The starting design is a 76-residue minibinder that sits against a trypsin-like peptidase domain-containing protein from Mariprofundus sp. NF, possibly a single domain of it. All structures and binding effects here are computed, not measured.

Target sequence: MGSDSDASNRNNIDESIVRVVTPEGGGTGFYINKDGLLITNAHVIESYNEVRVESFAGGHSISCPVVRKVDDYDVALVKCDTVSLPVRLPWKGWVQRGESVNAIGAPFGKPAILTKGVVSNHLTEEELIRSDVEIHPGNSGGPLFNSKWEAIGITTSNYAIPVMGLEGESVDVTVPGITKAIPILRALKVLNIKVHHRK

Starting binder: RRRRDPVSSRLRRRGGEYLALLVLDDGTAVAVFIDDDEARAPVYPNVEAAVRATRPALARFDFVSGNMPDEELLRQ

Structure prediction before any mutation:
């Protein structure tokens, strides 16, 4: 049962995750419904009102308007005129320290990369998900998955910490190998997106 | 506030706790300790000093990632 579910989830994942491209660079995004609605980071969108969205599977690309961007929370909503396969979303914002996670991203012009890690913090209302999943420059805006392959967060950047130098100067130093992700349900709330579950 | 990326790093973990050794482009080293809600980042003049100060903790933490060679950590 688990092996069949894992194989099915991997197939769906490649179809649900896309490259997000602007004239100045790019990142990753993922669909959250069947009608072309996708999430990425605000910093991936930059100041553009329209971005190019490219499939992982090959060559297909479409221009899509940015519907909403919340810079303070680093999230953005993009609507593509296409049928899409959404990621699975969790029922609760339940994220536990030690939980296994997977990140997927697709740098422009390169194959998608899957990396694995664990959640390193107990999530409070104001905190980002912190994990040791390895990320690369193209991962920004992509999904962070739990062991059930539900998208629990949006990977954004490496963790950085303020450091007081030996002469008293203050700088932020990146900590490679520790990744921040925006909790998915909080992102949906900030973007004013309702997720309907029916039974 | 300025952001610096280390030129070499090594991340270790024990449960939910992390210890990262970072070397900056001027040779300064930082030892970052991270647990649930707290993080500290004492600064050292070089990686040798940072390793010496953190050697007991390094033994308790498992390697996770990084490009810092083992020789730098063992040079003591």
């Amino acid at each position: 049962m688990g092996s069949d579910s894992d194989a099915s989830n991997r197939n769906n994942i490649d179809e649900s995750i896309v490259r997000v491209v602007t004239p100045e660079g790019g990142g990753t995004g993922f669909y959250i419904n069947k009608d072309g609605l996708l999430i990425t980071n605000a910093h991936v969108i930059e100041s553009y009102n329209e971005v190019r969205v490219e499939s992982f599977a090959g060559g297909h690309s479409i221009s899509c308007p940015v519907v909403r961007k919340v810079d303070d929370y680093d999230v953005a909503l993009v609507k593509c005129d296409t049928v899409s396969l959404p990621v699975r979303l969790p029922w609760k914002g339940w994220v536990q320290r030690g939980e296994s996670v997977n990140a997927i991203g697709a740098p422009f012009g390169k194959p998608a990369i899957l990396t694995k890690g664990v959640v390193s913090n107990h999530l409070t209302e104001e905190e980002l998900i912190r994990s040791d999943v390895e990320i690369h420059p193209g991962n920004s805006g992509g999904p962070l998955f739990n062991s059930k392959w539900e998208a629990i967060g949006i990977t954004t950047s490496n963790y950085a910490i303020p450091v007081m130098g030996l002469e008293g100067e203050s700088v932020d130093v990146t900590v490679p190998g520790i990744t921040k992700a925006i909790p998915i349900l909080r992102a949906l709330k900030v973007l004013n997106i309702k997720v309907h579950h029916r039974k | 506030r300025r952001r610096r990326d280390p030129v070499s790093s090594r991340l270790r973990r024990r449960g939910g706790e992390y210890l990262a050794l970072l070397v900056l482009d001027d040779g300064t080293a930082v030892a970052v300790f991270i647990d649930d809600d707290e993080a500290r980042a004492p600064v050292y003049p070089n990686v040798e000093a940072a390793v010496r100060a953190t050697r007991p903790a390094l033994a308790r933490f498992d390697f996770v990632s990084g490009n810092m060679p083992d020789e730098e950590l063992l040079r003591q």

The binder's N-terminal loop runs alongside a target strand, making backbone hydrogen bonds to Asp172 and Thr174. Its sheet rests on a largely nonpolar stretch of the target that includes Ile161, Val163, Val175 and Ile178. Nearby, binder Arg13 and Tyr18 meet target Asp132, and binder Asp36 reaches target Arg97 and His122.

## Positions 16 and 38

What's the binding verdict on p.Gly16Leu with p.Glu38Lys? Favorable: binding is predicted to be stronger, and both are carried forward.

The binder's loop residue Gly16 only grazes target Arg97 and Ser120. Leucine packs against Arg97 and Gly98, and its backbone hydrogen-bonds to Arg97, whose salt bridge shifts from binder Asp36 to Asp35. Position 38 makes no lasting target contact either way, so the leucine is the likelier contributor, though it isn't tested alone.

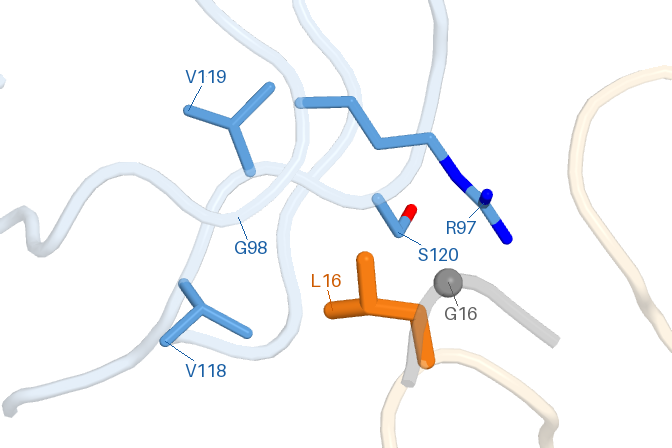
p.Gly16Leu near target Arg97, Gly98 and Ser120, with the old residue gray, the new one orange and the target blue. The close-ups each come from a single predicted structure, whose polar contacts are dashed; the description keeps to bonds found in a majority of the models.

## Positions 24, 57 and 61

How should we categorise p.Leu24Phe, p.Ala57Leu and p.Phe61Tyr together? As affinity-enhancing in the prediction, so all three join the best design so far.

On the binder's second strand, Phe24 packs against target Val173, which leucine hardly reached, and binder Leu22 now does too. A larger nonpolar side chain plausibly covers this valine better. Positions 57 and 61, in the helix and a loop, have no steady target contact but could act indirectly.

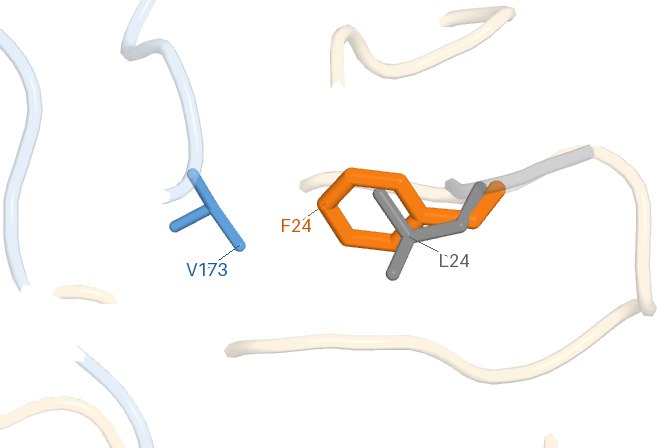
p.Leu24Phe beside target Val173.

## Positions 3, 5 and 13

How do p.Arg3Ser, p.Asp5Tyr and p.Arg13Met affect recognition of the target? Predicted recognition suffers badly, and the variant is dropped.

Binder Ser3 removes a like-charge encounter with target Lys180 and packs on Asp172. Tyr5 trades a hydrogen bond to target Thr174 for packing on Thr174 and Pro176. On the first strand, uncharged Met13 cannot keep the salt bridge to target Asp132, and binder Tyr18 loses its hydrogen bond there too. The lost polar contacts probably outweigh the new packing.

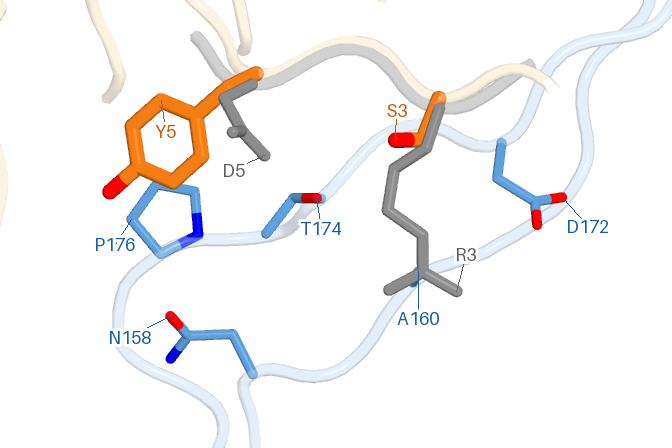
p.Arg3Ser and p.Asp5Tyr near target Asp172, Thr174 and Pro176.

## Positions 16 and 36

Is the variant with p.Leu16Asp and p.Asp36Leu a stronger binder? No, it is predicted to be weaker, and neither substitution stays.

Binder Asp16 gains a salt bridge to target Arg97 but gives up the backbone hydrogen bond and the Gly98 packing, while binder Asp35 loses its own bridge to Arg97. In the best design so far, loop residue Asp36 hydrogen-bonds to target His122, which a leucine side chain cannot do.

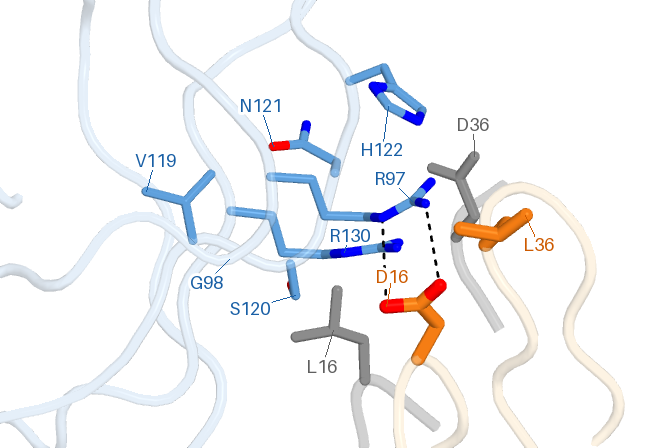
p.Asp36Leu and p.Leu16Asp around target Arg97, Gly98 and His122.

## Positions 1 and 18

What's the verdict on p.Arg1Ala with p.Tyr18Met? Very unfavorable: predicted binding is much weaker, and both are discarded.

The variant has no reliable docked position, so only the old contacts offer clues. Binder Arg1 forms a salt bridge with target Asp172. Tyr18, on the second strand, packs on target Ser120, Asp132 and Ile178 and hydrogen-bonds to Asp132. Alanine lacks the charge, and methionine lacks the ring and hydroxyl.

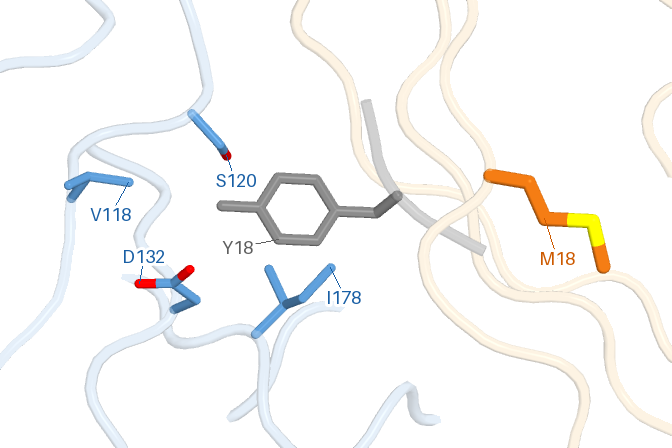
p.Tyr18Met, overlaid on the earlier design's pose, near target Ser120, Asp132 and Ile178.

## Positions 6 and 18

Where does p.Pro6Leu with p.Tyr18Thr fall? It is strongly affinity-reducing by computation, and is set aside.

Again the binder's placement is uncertain. Its Pro6 normally packs on target Thr174 and Pro176 and may stiffen the N-terminal loop. Threonine at 18 keeps a hydroxyl, but is probably too short to stand in for tyrosine.

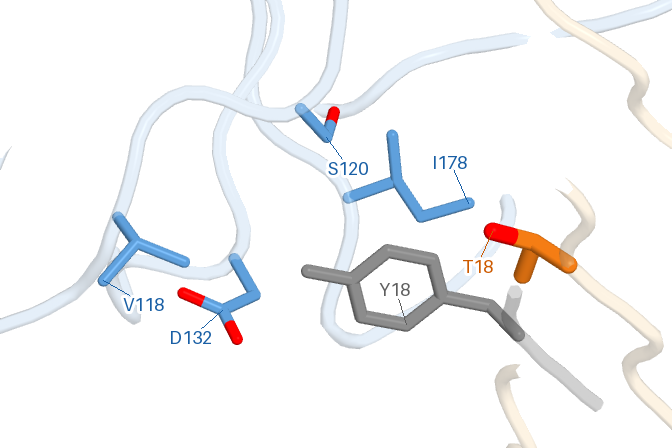
p.Tyr18Thr near target Ser120, Asp132 and Ile178.

## Positions 12 and 52

What do p.Arg12Met and p.Arg52Glu do for recognition? Modelled recognition improves, and this variant becomes the best design so far.

Neither binder position, on the first strand and the helix respectively, holds a target contact before or after. The binder becomes less positively charged, but the contacts don't explain the gain.

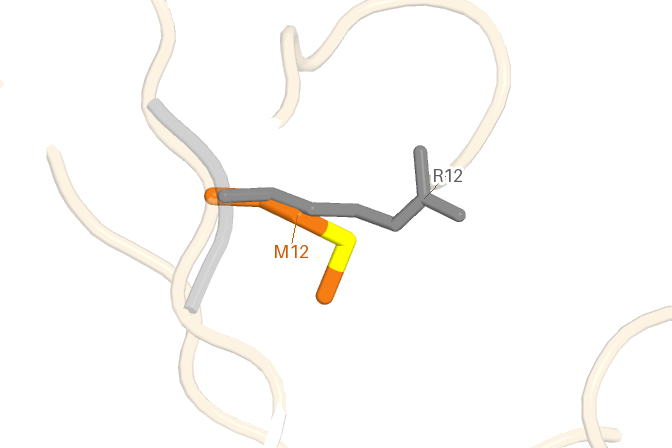
p.Arg12Met, with no target residue close enough to draw.

## Positions 11, 34 and 64

Do p.Leu11Asn, p.Ile34Ala and p.Val64Phe make a stronger binder? No, the prediction is a far weaker one, and none is kept.

No dependable binding arrangement emerges. All three are binder strand residues that previously packed on the target: Leu11 on Gly177 and Ile178, Ile34 on Tyr159, and Val64 on Asp132. Making one polar, one smaller and one bulkier may spoil the sheet's fit.

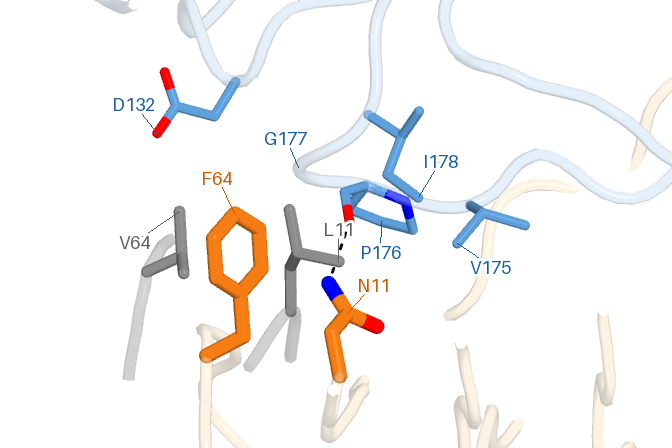
p.Leu11Asn and p.Val64Phe near target Asp132, Gly177 and Ile178.

## Positions 1 and 11

How is binding judged for p.Arg1Met with p.Leu11Gln? Unfavorably: it is expected to be much weaker, so both are left behind.

Binder Met1 loses arginine's salt bridge to target Asp172 and hydrogen bond to Ser170. Gln11 packs on target Pro176 instead of Gly177 and Ile178. Binder Arg13 and Tyr18 find new hydrogen bonds to the target backbone, but Pro6 and Ser9 lose packing, suggesting a shifted fit.

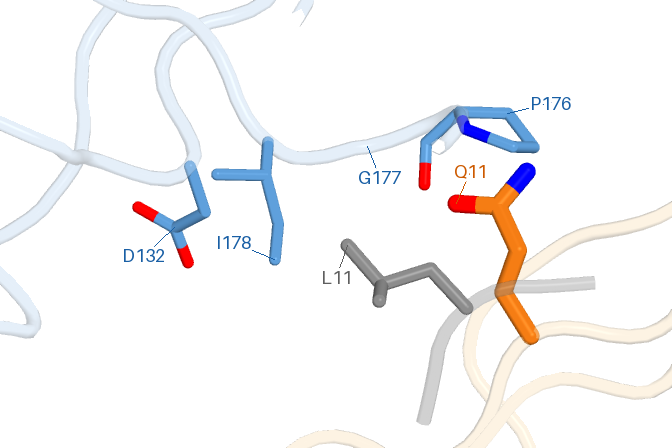
p.Leu11Gln beside target Pro176, Gly177 and Ile178.

## Positions 18, 35 and 65

Which category fits p.Tyr18Phe, p.Asp35Glu and p.Ser65Arg? Affinity-reducing, by a large predicted margin, and the best design so far stands.

Binder Phe18 keeps the ring's packing but has no hydroxyl for target Asp132. Glu35, on the third strand, loses the salt bridge to target Arg97. Binder Asp36 takes it over and loses its hydrogen bonds to His122. On the fifth strand, Arg65 reaches much further than serine, adding a salt bridge to target Glu134 and hydrogen bonds to the target backbone, apparently without compensating.

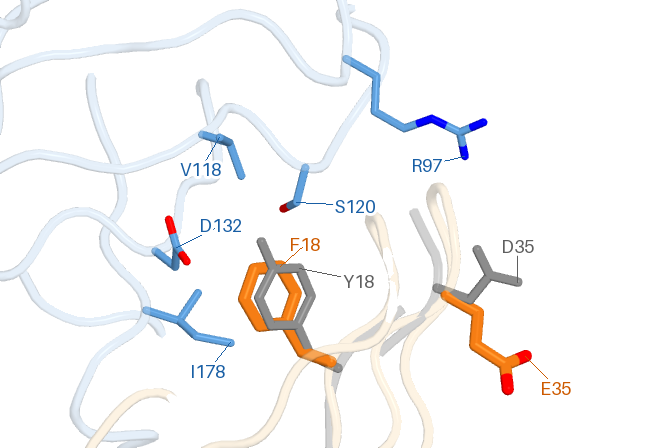
p.Tyr18Phe and p.Asp35Glu near target Arg97, Asp132 and Ile178.

## Positions 16 and 41

How well does the binder recognise its target with p.Leu16Gly and p.Ala41Val? Much less well in the model, so Leu16 and Ala41 stay.

Returning to glycine removes the packing on target Arg97 and Gly98 and the backbone hydrogen bond, consistent with the first variant. In another binder loop, Val41 contacts target Val163 instead of Ile161, and binder Val32 loses target Val175. The extra bulk may share the blame.

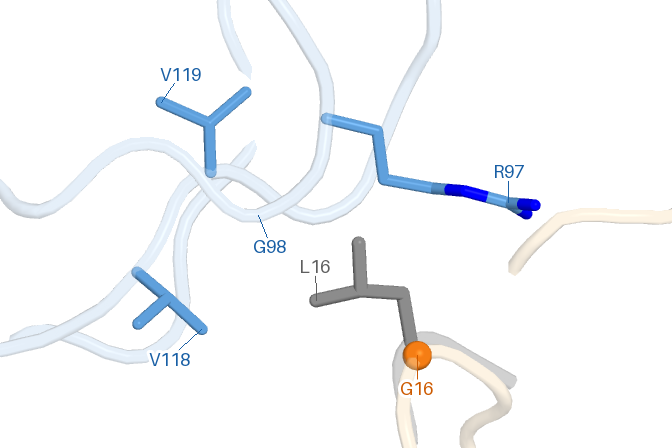
p.Leu16Gly near target Arg97 and Gly98.

## Positions 1 and 36

Is the p.Arg1Glu and p.Asp36Glu variant stronger? No, its computed binding is weaker, and it is not taken forward.

Binder Glu1 has the same charge as target Asp172 and holds no contact. Glu36 gains a salt bridge to target Arg97 but loses the hydrogen bonds to His122, perhaps because it is longer than aspartate.

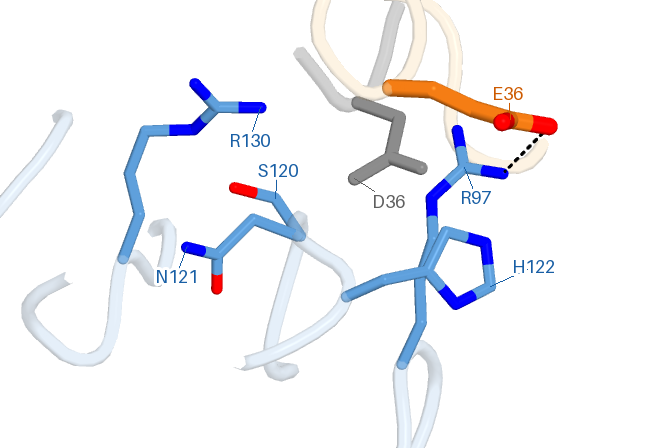
p.Asp36Glu near target Arg97, His122 and Arg130.

## Positions 13, 22 and 36

What's the verdict on p.Arg13Lys, p.Leu22Ile and p.Asp36Leu? Very unfavorable: much weaker predicted binding, and all are dropped.

Binder Lys13 preserves the salt bridge to target Asp132, and Ile22 extends its packing from target Val173 to Val175 and Pro176. However, Leu36 again forfeits the His122 hydrogen bonds, and binder Asp37 comes close to like-charged target Glu127. These are plausible costs, though neither is isolated.

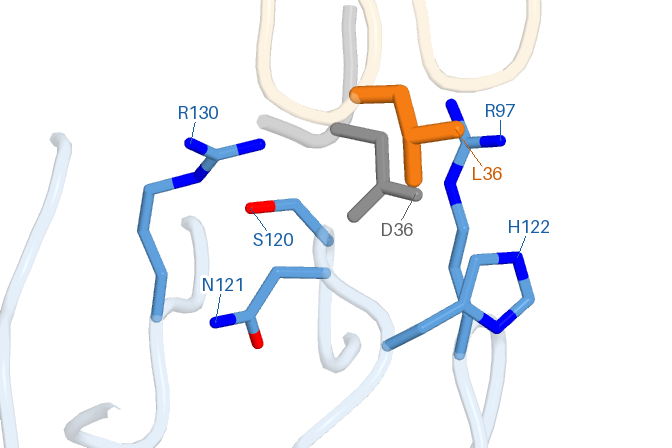
p.Asp36Leu near target Arg97, His122 and Arg130.

## Positions 11, 36 and 65

How would we class p.Leu11Phe, p.Asp36Glu and p.Ser65His? As sharply affinity-reducing in the model, so nothing is carried over.

Binder Phe11 keeps leucine's partners, target Gly177 and Ile178. His65 adds packing on target Pro176 and Gly177, while neighbouring binder Val64 loses Asp132. Glu36 repeats its trade of His122 hydrogen bonds for an Arg97 salt bridge. Crowding near Gly177 might add to the loss.

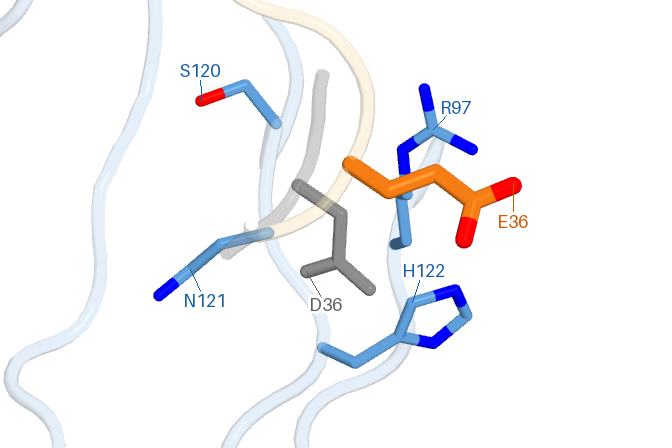
p.Asp36Glu beside target Arg97 and His122.

## Positions 13, 18 and 64

What happens to recognition with p.Arg13Lys, p.Tyr18Asn and p.Val64Lys? It is predicted to suffer greatly, and the variant is set aside.

Binder Lys13 still pairs with target Asp132, but the shorter Asn18 loses that contact and only brushes target Ser120 and Ile178. Lys64 gives up valine's packing on Asp132 and forms no salt bridge in return. A complementary charge alone seems insufficient here.

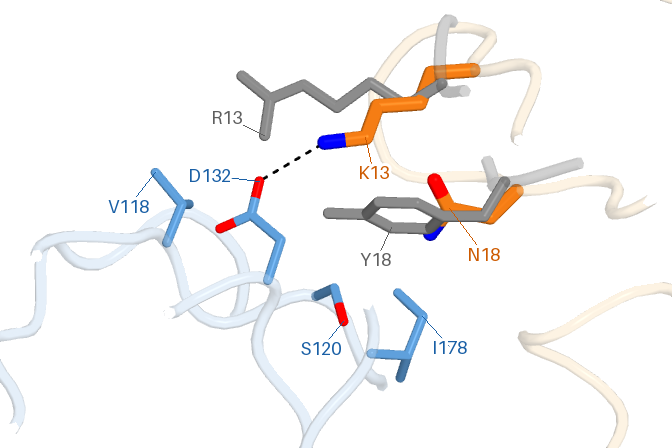
p.Tyr18Asn and p.Arg13Lys near target Ser120, Asp132 and Ile178.

## What this target wants

The best design overall carries p.Arg12Met, p.Gly16Leu, p.Leu24Phe, p.Glu38Lys, p.Arg52Glu, p.Ala57Leu and p.Phe61Tyr. It is predicted to bind far better than the start, with a confidently modelled interface.

Final binder: RRRRDPVSSRLMRRGLEYLALLVFDDGTAVAVFIDDDKARAPVYPNVEAAVEATRPLLARYDFVSGNMPDEELLRQ

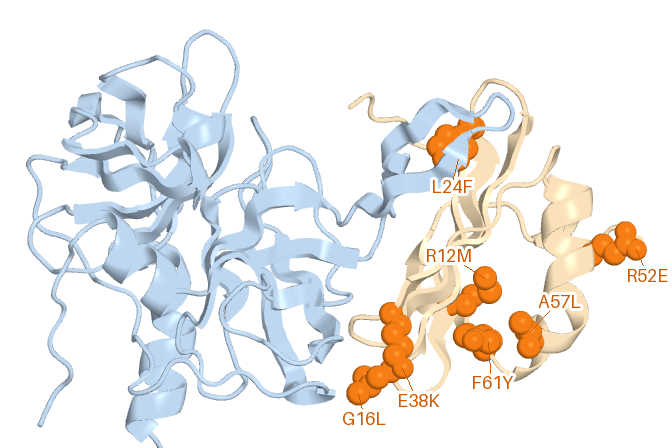
The final complex, with the target pale blue, the binder pale orange and side chains that differ from the start as orange spheres.

Every variant combines substitutions, so preferences at single positions are inferences. The predictions favor an N-terminal loop paired with the target backbone at Asp172 and Thr174, with binder Arg1 supplying a positive charge. At target Asp132, they favor binder Arg13 and the ring and hydroxyl of Tyr18. Around target Arg97 and His122, they favor nonpolar Leu16 and the short acidic side chains of Asp35 and Asp36.

Elsewhere they favor fitted nonpolar packing: binder Leu11 on target Gly177 and Ile178, Leu22 and Phe24 on Val173, and Val32, Ile34 and Ala41 against the surface around Tyr159, Ile161 and Val175. They disfavor polar residues at binder position 11, any tested replacement for Arg1, Tyr18 or Asp36, and new salt bridges that come at the cost of existing hydrogen bonds.